# Interface replacements in a nanobody designed against TsaE

The target was the bacterial tRNA threonylcarbamoyladenosine biosynthesis protein TsaE.

Target sequence: MSVITHTPEETEAFAAQAAKQLSPGDLIACRGGMGAGKTAFARGLAKGLGLKDRVSSPTFSLVHEYTQGPLPLYHFDMYRIDGFEELYSTGFFDYLEQDGVLLVEWSENIADALPENAIILEILSIDETTREIHLEGGPF

Starting nanobody, numbered sequentially: EVQLVESGGGLVQAGGSLRLSCVASGIIVRLRVIAWYRQPPGNERDWVATIGRRIINYADSVKGRFTVSRDNAKNTLYLQMNSLEPEDTATYYCWDVKLKIWGQGTLVTVSS

Here is the predicted structure of the unmutated complex.
């Protein structure tokens, strides 16, 4: 599915609505990219999953856990992952088994480790506040 | 048909304890992610705790006082509530996270 959003708030709302279709064990693989669109999307996902946690970008941490709701969200930034040993040390494979939702930024860095049924997310910047969002796979 | 049926609610004094049950049919609770919710009078449903195959999480407001568990032989989830406060007064529900199915609820009243 695809949508065009014109503000970060619209991106949050789209992600919140999409989150209502997610199930335990789902993984969202985000390709690349920098920008507020991904932060807004992560914030929307957490809201739609019923999480009350404050959402922030992982700055020096490889994973943020959001557990204050019925379906936890595990948010990974794989930008700096180099090799299997480093990926393994993050606990990524353990999170895959914990029946939460995984959101993986820079998922191309771990392409070989992604499950076959991963949901593919792309957020393309059209202009400063406009995004083109593509979700493919799973319920989409 | 999948059903979730809560029981064990009642009237209890502050500081007391109560154990709620959620009996499932049509699903196997060992394989599910099921949440407990509560709805205080006149308010929206609030998340309380979740039990999955490998995780157990609690809302900050109940952590340390409430414990969720399951008995696979009876296909039943339990919510043990200790050190109850009047603010815990609510109808308590179980919820299958994937199927999005509610039980009918059981009322807990905590008197001061």
């Amino acid at each position: 599915m695809s949508v065009i959003t014109h503000t970060p708030e619209e991106t949050e709302a789209f992600a919140a609505q999409a989150a209502k279709q997610l199930s335990p064990g789902d993984l969202i693989a985000c390709r690349g990219g920098m920008g507020a669109g991904k932060t807004a999307f992560a914030r929307g996902l957490a809201k739609g999953l019923g999480l009350k946690d404050r959402v922030s970008s992982p700055t020096f941490s490889l994973v943020h856990e959001y557990t204050q709701g019925p379906l936890p969200l595990y948010h990974f930034d794989m930008y700096r992952i180099d090799g299997f040993e480093e990926l393994y040390s993050t606990g990524f494979f353990d999170y895959l088994e914990q029946d939460g939702v995984l959101l993986v930024e820079w998922s191309e860095n771990i392409a070989d480790a992604l499950p076959e049924n991963a949901i593919i997310l792309e957020i393309l910047s059209i202009d400063e506040t406009t995004r083109e969002i593509h979700l493919e796979g799973g319920p989409f | 048909e999948v059903q979730l049926v809560e029981s064990g609610g009642g009237l209890v004094q502050a500081g007391g304890s109560l154990r709620l049950s959620c009996v499932a049919s049509g699903i196997i609770v060992r394989l599910r992610v099921i949440a407990w919710y509560r709805q205080p009078p006149g308010n929206e449903r609030d998340w309380v705790a979740t039990i999955g195959r490998r995780i157990i999480n609690y809302a900050d407001s109940v952590k340390g006082r409430f414990t969720v568990s399951r008995d696979n032989a009876k296909n039943t989830l339990y919510l043990q509530m200790n050190s109850l406060e009047p603010e815990d007064t609510a109808t308590y529900y179980c919820w299958d996270v994937k199927l999005k199915i509610w039980g009918q609820g059981t009322l807990v009243t905590v008197s001061s």

All structures and binding effects described here were computed predictions, not laboratory measurements.

## 1. R53G + A59V

Put simply, R53G + A59V was predicted to make the binder stick less tightly than the starting design, which remained the baseline. In CDR2, R53 had grazed target D99, and glycine kept no steady contact. V59 brushed target Q68 as alanine had. These faint contacts did not explain the loss.

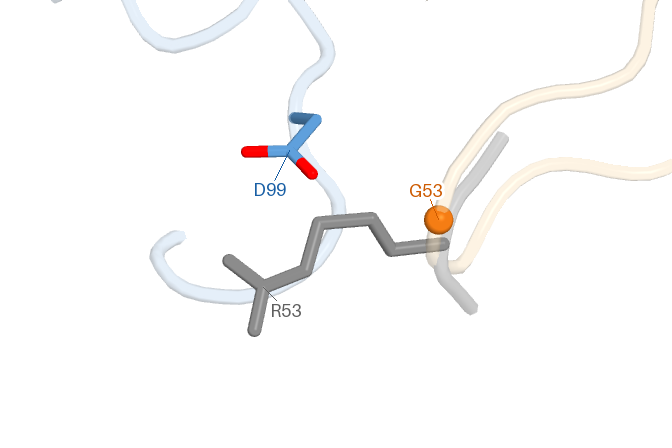
R53G beside target D99, with the old side chain gray, the new one orange and the target blue. Dashes in these pictures mark polar contacts in a single prediction; the text goes by what most predictions agree on, which may be fewer bonds.

## 2. A35I + N57D

For A35I + N57D, predicted binding was much lower than the baseline's. A35 in CDR1 had lightly touched target P70, and N57 in CDR2 had skimmed target T67 and P72. The variant could not be placed reliably, leaving its contacts unknown.

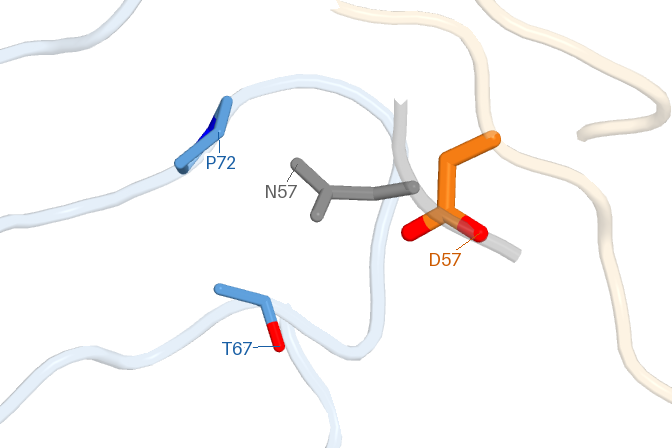
N57D with target T67 and P72.

## 3. R53F + R54G

Given R53F + R54G, the variant was expected to fall far short of the baseline in binding. R53 had grazed target D99, while R54 had packed against target E97 and formed a salt bridge with it. No dependable pose emerged. Removing both positive charges beside this acidic patch was a plausible cause.

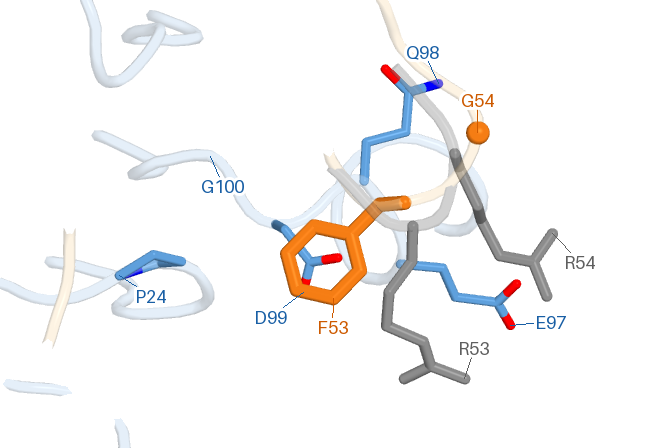
R53F + R54G overlaid on the earlier pose, with target P24, E97, Q98, D99 and G100.

## 4. N57P + Y58R

N57P + Y58R yielded a binder predicted to grip less firmly than the baseline. The backbone hydrogen bond from Y58 to target Q68 disappeared, and both new residues merely brushed Q68. Binder R53 gained contacts with target E97 and D99, but R54 lost target E97 and I55 lost target P72. Proline restricts the backbone and may have rearranged CDR2.

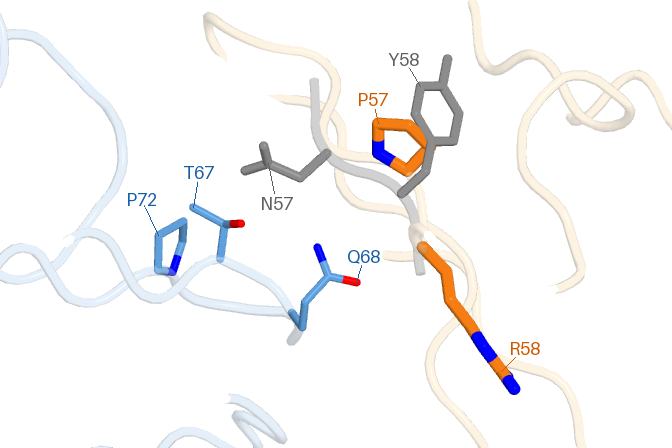
N57P + Y58R with target T67, Q68 and P72.

## 5. I56T + A59Y

With I56T + A59Y in place, the target was predicted to be engaged better, and this variant became the baseline. Position 56 had no stable target contact before or after. Y59 kept alanine's light touch on target Q68 and just reached target K52. Such small differences did not explain the gain.

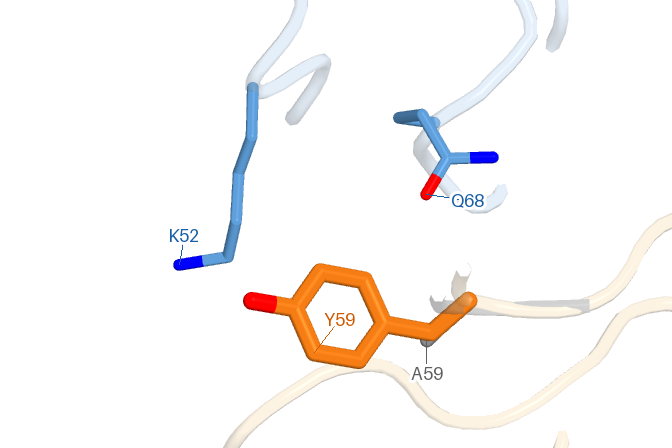
A59Y with target K52 and Q68.

## 6. V33L + T50N

V33L + T50N made the modelled binder stick more tightly, and both replacements were carried forward. In CDR1, L33 kept valine's packing against target P24 and D99 and added L71. In CDR2, T50 had packed against target P70 and hydrogen-bonded to its backbone; N50 bonded to the backbones of both G69 and P70.

Binder A35 and V97 also gained packing with target P70, and N57 with target T67, while binder K98 lost target S23. Longer hydrophobic reach and an amide able to make several hydrogen bonds could both have helped.

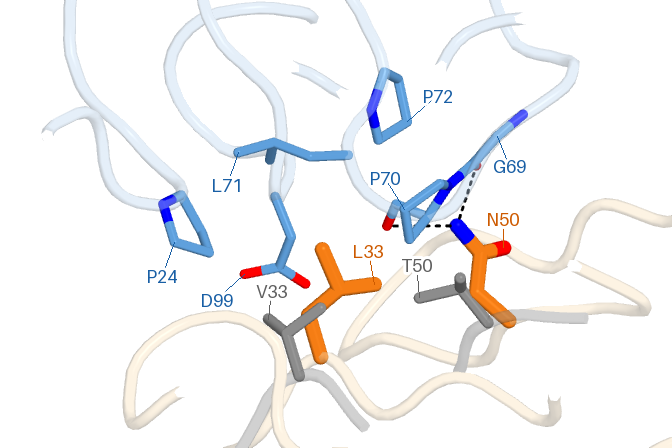
V33L + T50N with target P24, G69, P70, L71, P72 and D99.

## 7. I28N + R54K + W95L

For I28N + R54K + W95L, predicted binding was higher, and all three entered the baseline. Position 28 in CDR1 had no steady contact either way. K54 still lay against target E97 but lacked arginine's salt bridge, and L95 in CDR3 gave up tryptophan's packing with target P70. These losses did not account for the improvement.

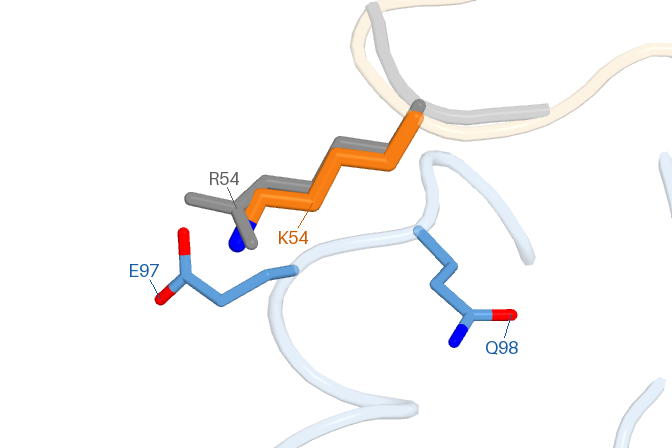
R54K with target E97 and Q98.

## 8. L33V + N50T + Y59A

Given L33V + N50T + Y59A, expected binding fell far below the baseline's. Restoring these starting residues cost position 33 its contact with target L71, position 50 its hydrogen bond to target G69, and position 59 the packing that tyrosine by then made against target K52. This suggested that the contacts mattered collectively, without separating their contributions.

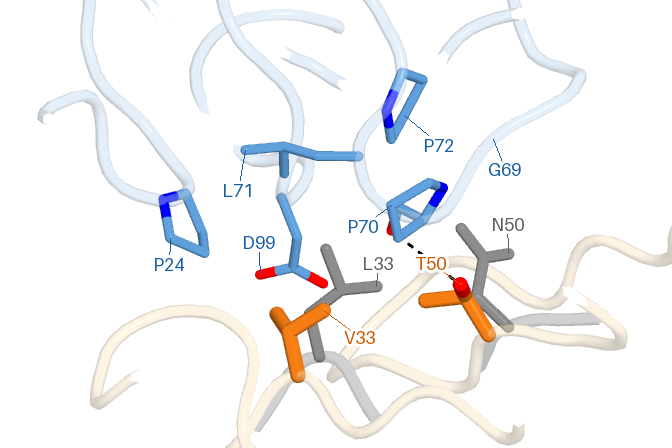
L33V + N50T with target P24, G69, P70, L71, P72 and D99.

## 9. L33D + G52Y

L33D + G52Y yielded a binder predicted to grip far less firmly than the baseline. L33 had nestled against target P24, L71 and D99, and binder G52 had grazed D99. The variant had no trustworthy pose. Aspartate may have been ill suited to hydrophobic and acidic neighbours, or tyrosine too bulky.

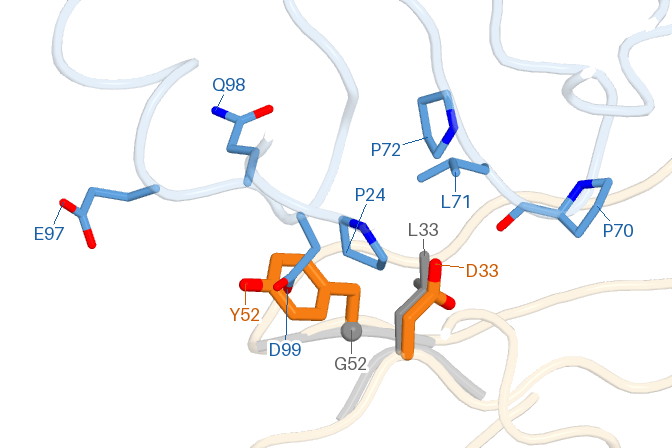
L33D + G52Y overlaid on the earlier pose, with target residues including P24, L71 and D99.

## 10. N57D + Y59F

With N57D + Y59F in place, modelled engagement was much worse than the baseline's. D57 retained asparagine's packing with target T67, but F59 only skimmed target K52, against which tyrosine had packed. Binder K54 also lost target E97. The added charge, the missing hydroxyl or both could have been responsible.

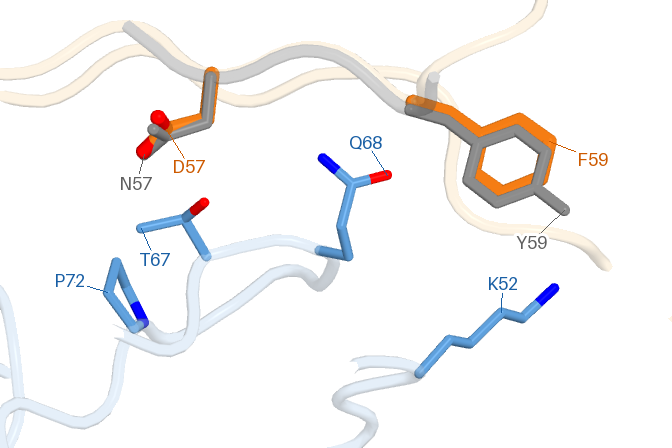
N57D + Y59F with target K52, T67, Q68 and P72.

## 11. I55E + N57S

Put simply, I55E + N57S was predicted to make the binder stick less tightly than the baseline. I55 had packed against target P72 and Q98. Glutamate kept Q98 and hydrogen-bonded to the backbone of target D99, but brought two negative charges together. S57 loosened the contact with target T67. These costs apparently outweighed the gains, which included a hydrogen bond from binder R53 to the backbone of target Q98.

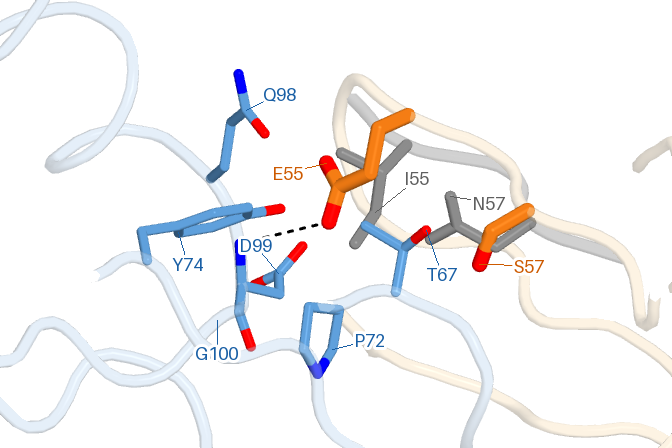
I55E + N57S with target residues including T67, P72, Q98 and D99.

## 12. L33W + N50T + I55K

For L33W + N50T + I55K, computed binding was far lower than the baseline's. W33 kept leucine's partners and added target P72 and G100. However, T50 lacked the bond to target G69, and K55 only brushed target E65 and Q98, forfeiting isoleucine's packing. Binder R53 lost its hydrogen bonds to target E97 and D99, and Y59 its packing with target K52. Wider contact at one position did not ensure a better interface.

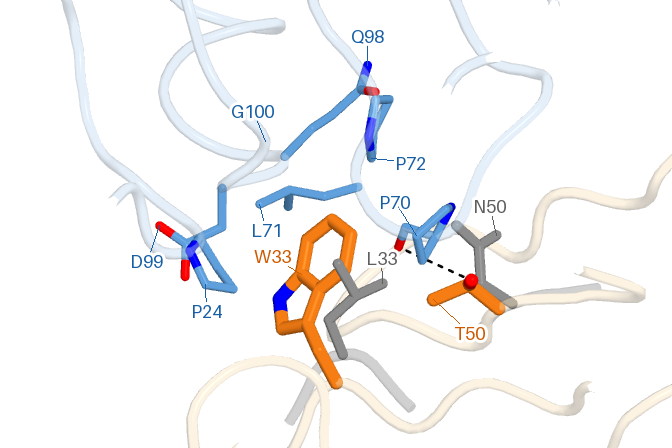
L33W + N50T with target residues including P24, P70, L71, P72 and D99.

## 13. R53S + N57T + Y58S

Given R53S + N57T + Y58S, the variant was expected to trail the baseline widely in binding. Baseline R53 had hydrogen-bonded to the backbone of target E97 and held target D99 through packing, a backbone hydrogen bond and a salt bridge. Serine offered only hydrogen bonds to D99. T57 and S58 preserved the contacts with target T67 and Q68, while I55 lost target P72. Losing arginine's reach and charge probably contributed.

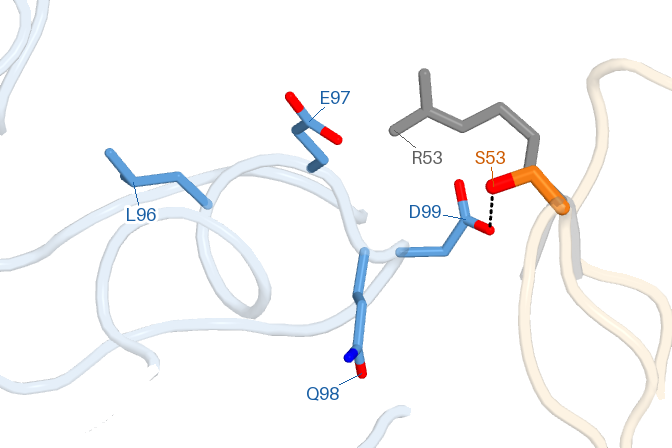
R53S with target L96, E97, Q98 and D99.

## 14. G52F + Y59S

G52F + Y59S yielded a binder with a much weaker predicted grip than the baseline. Glycine had lain just touching target D99, and tyrosine against target K52. No reliable arrangement was found, so crowding by phenylalanine and loss of the tyrosine contact remained conjectures.

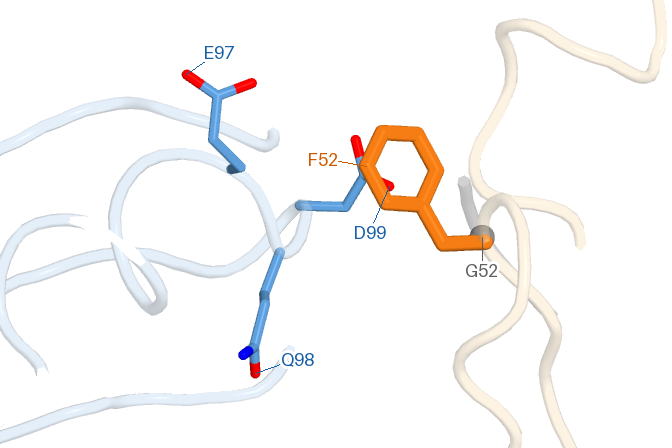
G52F overlaid on the earlier pose, with target E97, Q98 and D99.

## 15. G52L + Y58E

With G52L + Y58E in place, the target was predicted to be engaged far worse than by the baseline. The pose was too uncertain to tell whether position 58 kept its backbone bond to target Q68. Leucine may not have fitted where glycine had approached target D99.

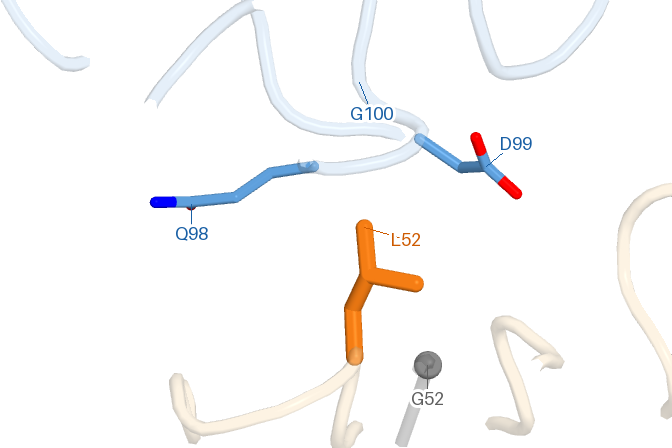
G52L with target Q98, D99 and G100.

## 16. G52N + N57K

G52N + N57K made the modelled binder stick much less tightly than the baseline. Unlike glycine, N52 hydrogen-bonded to target D99 and the Q98 backbone, and packed against D99. K57 kept the packing with target T67. Yet binder R53 lost its hydrogen bonds to target E97 and D99, and L33 lost target L71. The new contacts may have displaced more useful ones.

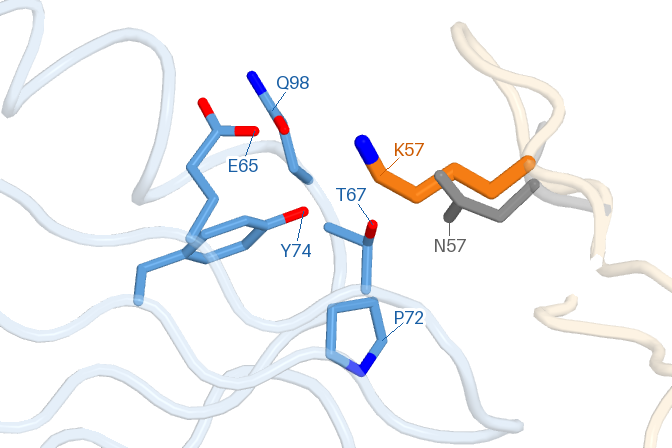
N57K with target E65, T67, P72, Y74 and Q98.

## The final design and what the predictions favored

Variant 7 was best overall, with predicted binding far above the start. It carried I28N + V33L + T50N + R54K + I56T + A59Y + W95L.

Final sequence: EVQLVESGGGLVQAGGSLRLSCVASGINVRLRLIAWYRQPPGNERDWVANIGRKITNYYDSVKGRFTVSRDNAKNTLYLQMNSLEPEDTATYYCLDVKLKIWGQGTLVTVSS

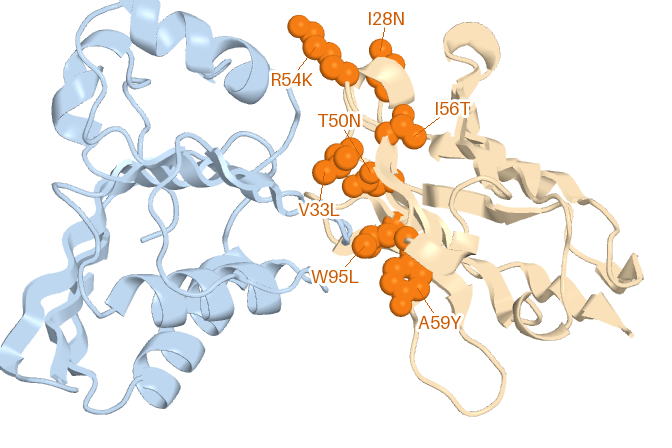
The final complex, with the target pale blue, the binder pale orange and side chains differing from the start as orange spheres.

Because replacements always came in groups, preferences at single positions remained inferences. The predictions favored hydrophobic packing over target P24, P70, L71 and P72, supplied by binder L33, A35, I55 and V97 and the framework aromatics Y37 and W47. They also favored an amide at binder position 50, bonding to the backbone of target G69 and P70. Nearby, binder N57 lay against target T67, Y58 and D60 hydrogen-bonded to target Q68, and tyrosine at 59 packed against target K52.

Facing the target's acidic E97 and D99, the predictions favored long, positive side chains at binder positions 53 and 54, although a salt bridge from 54 was dispensable. They disfavored every variant that replaced binder G52, R53 or N57, put a charge at 33 or 55, or enlarged L33 to tryptophan. Above all, they favored leaving glycine at binder position 52 and preserving the existing contacts of CDR2 over adding new ones at their expense.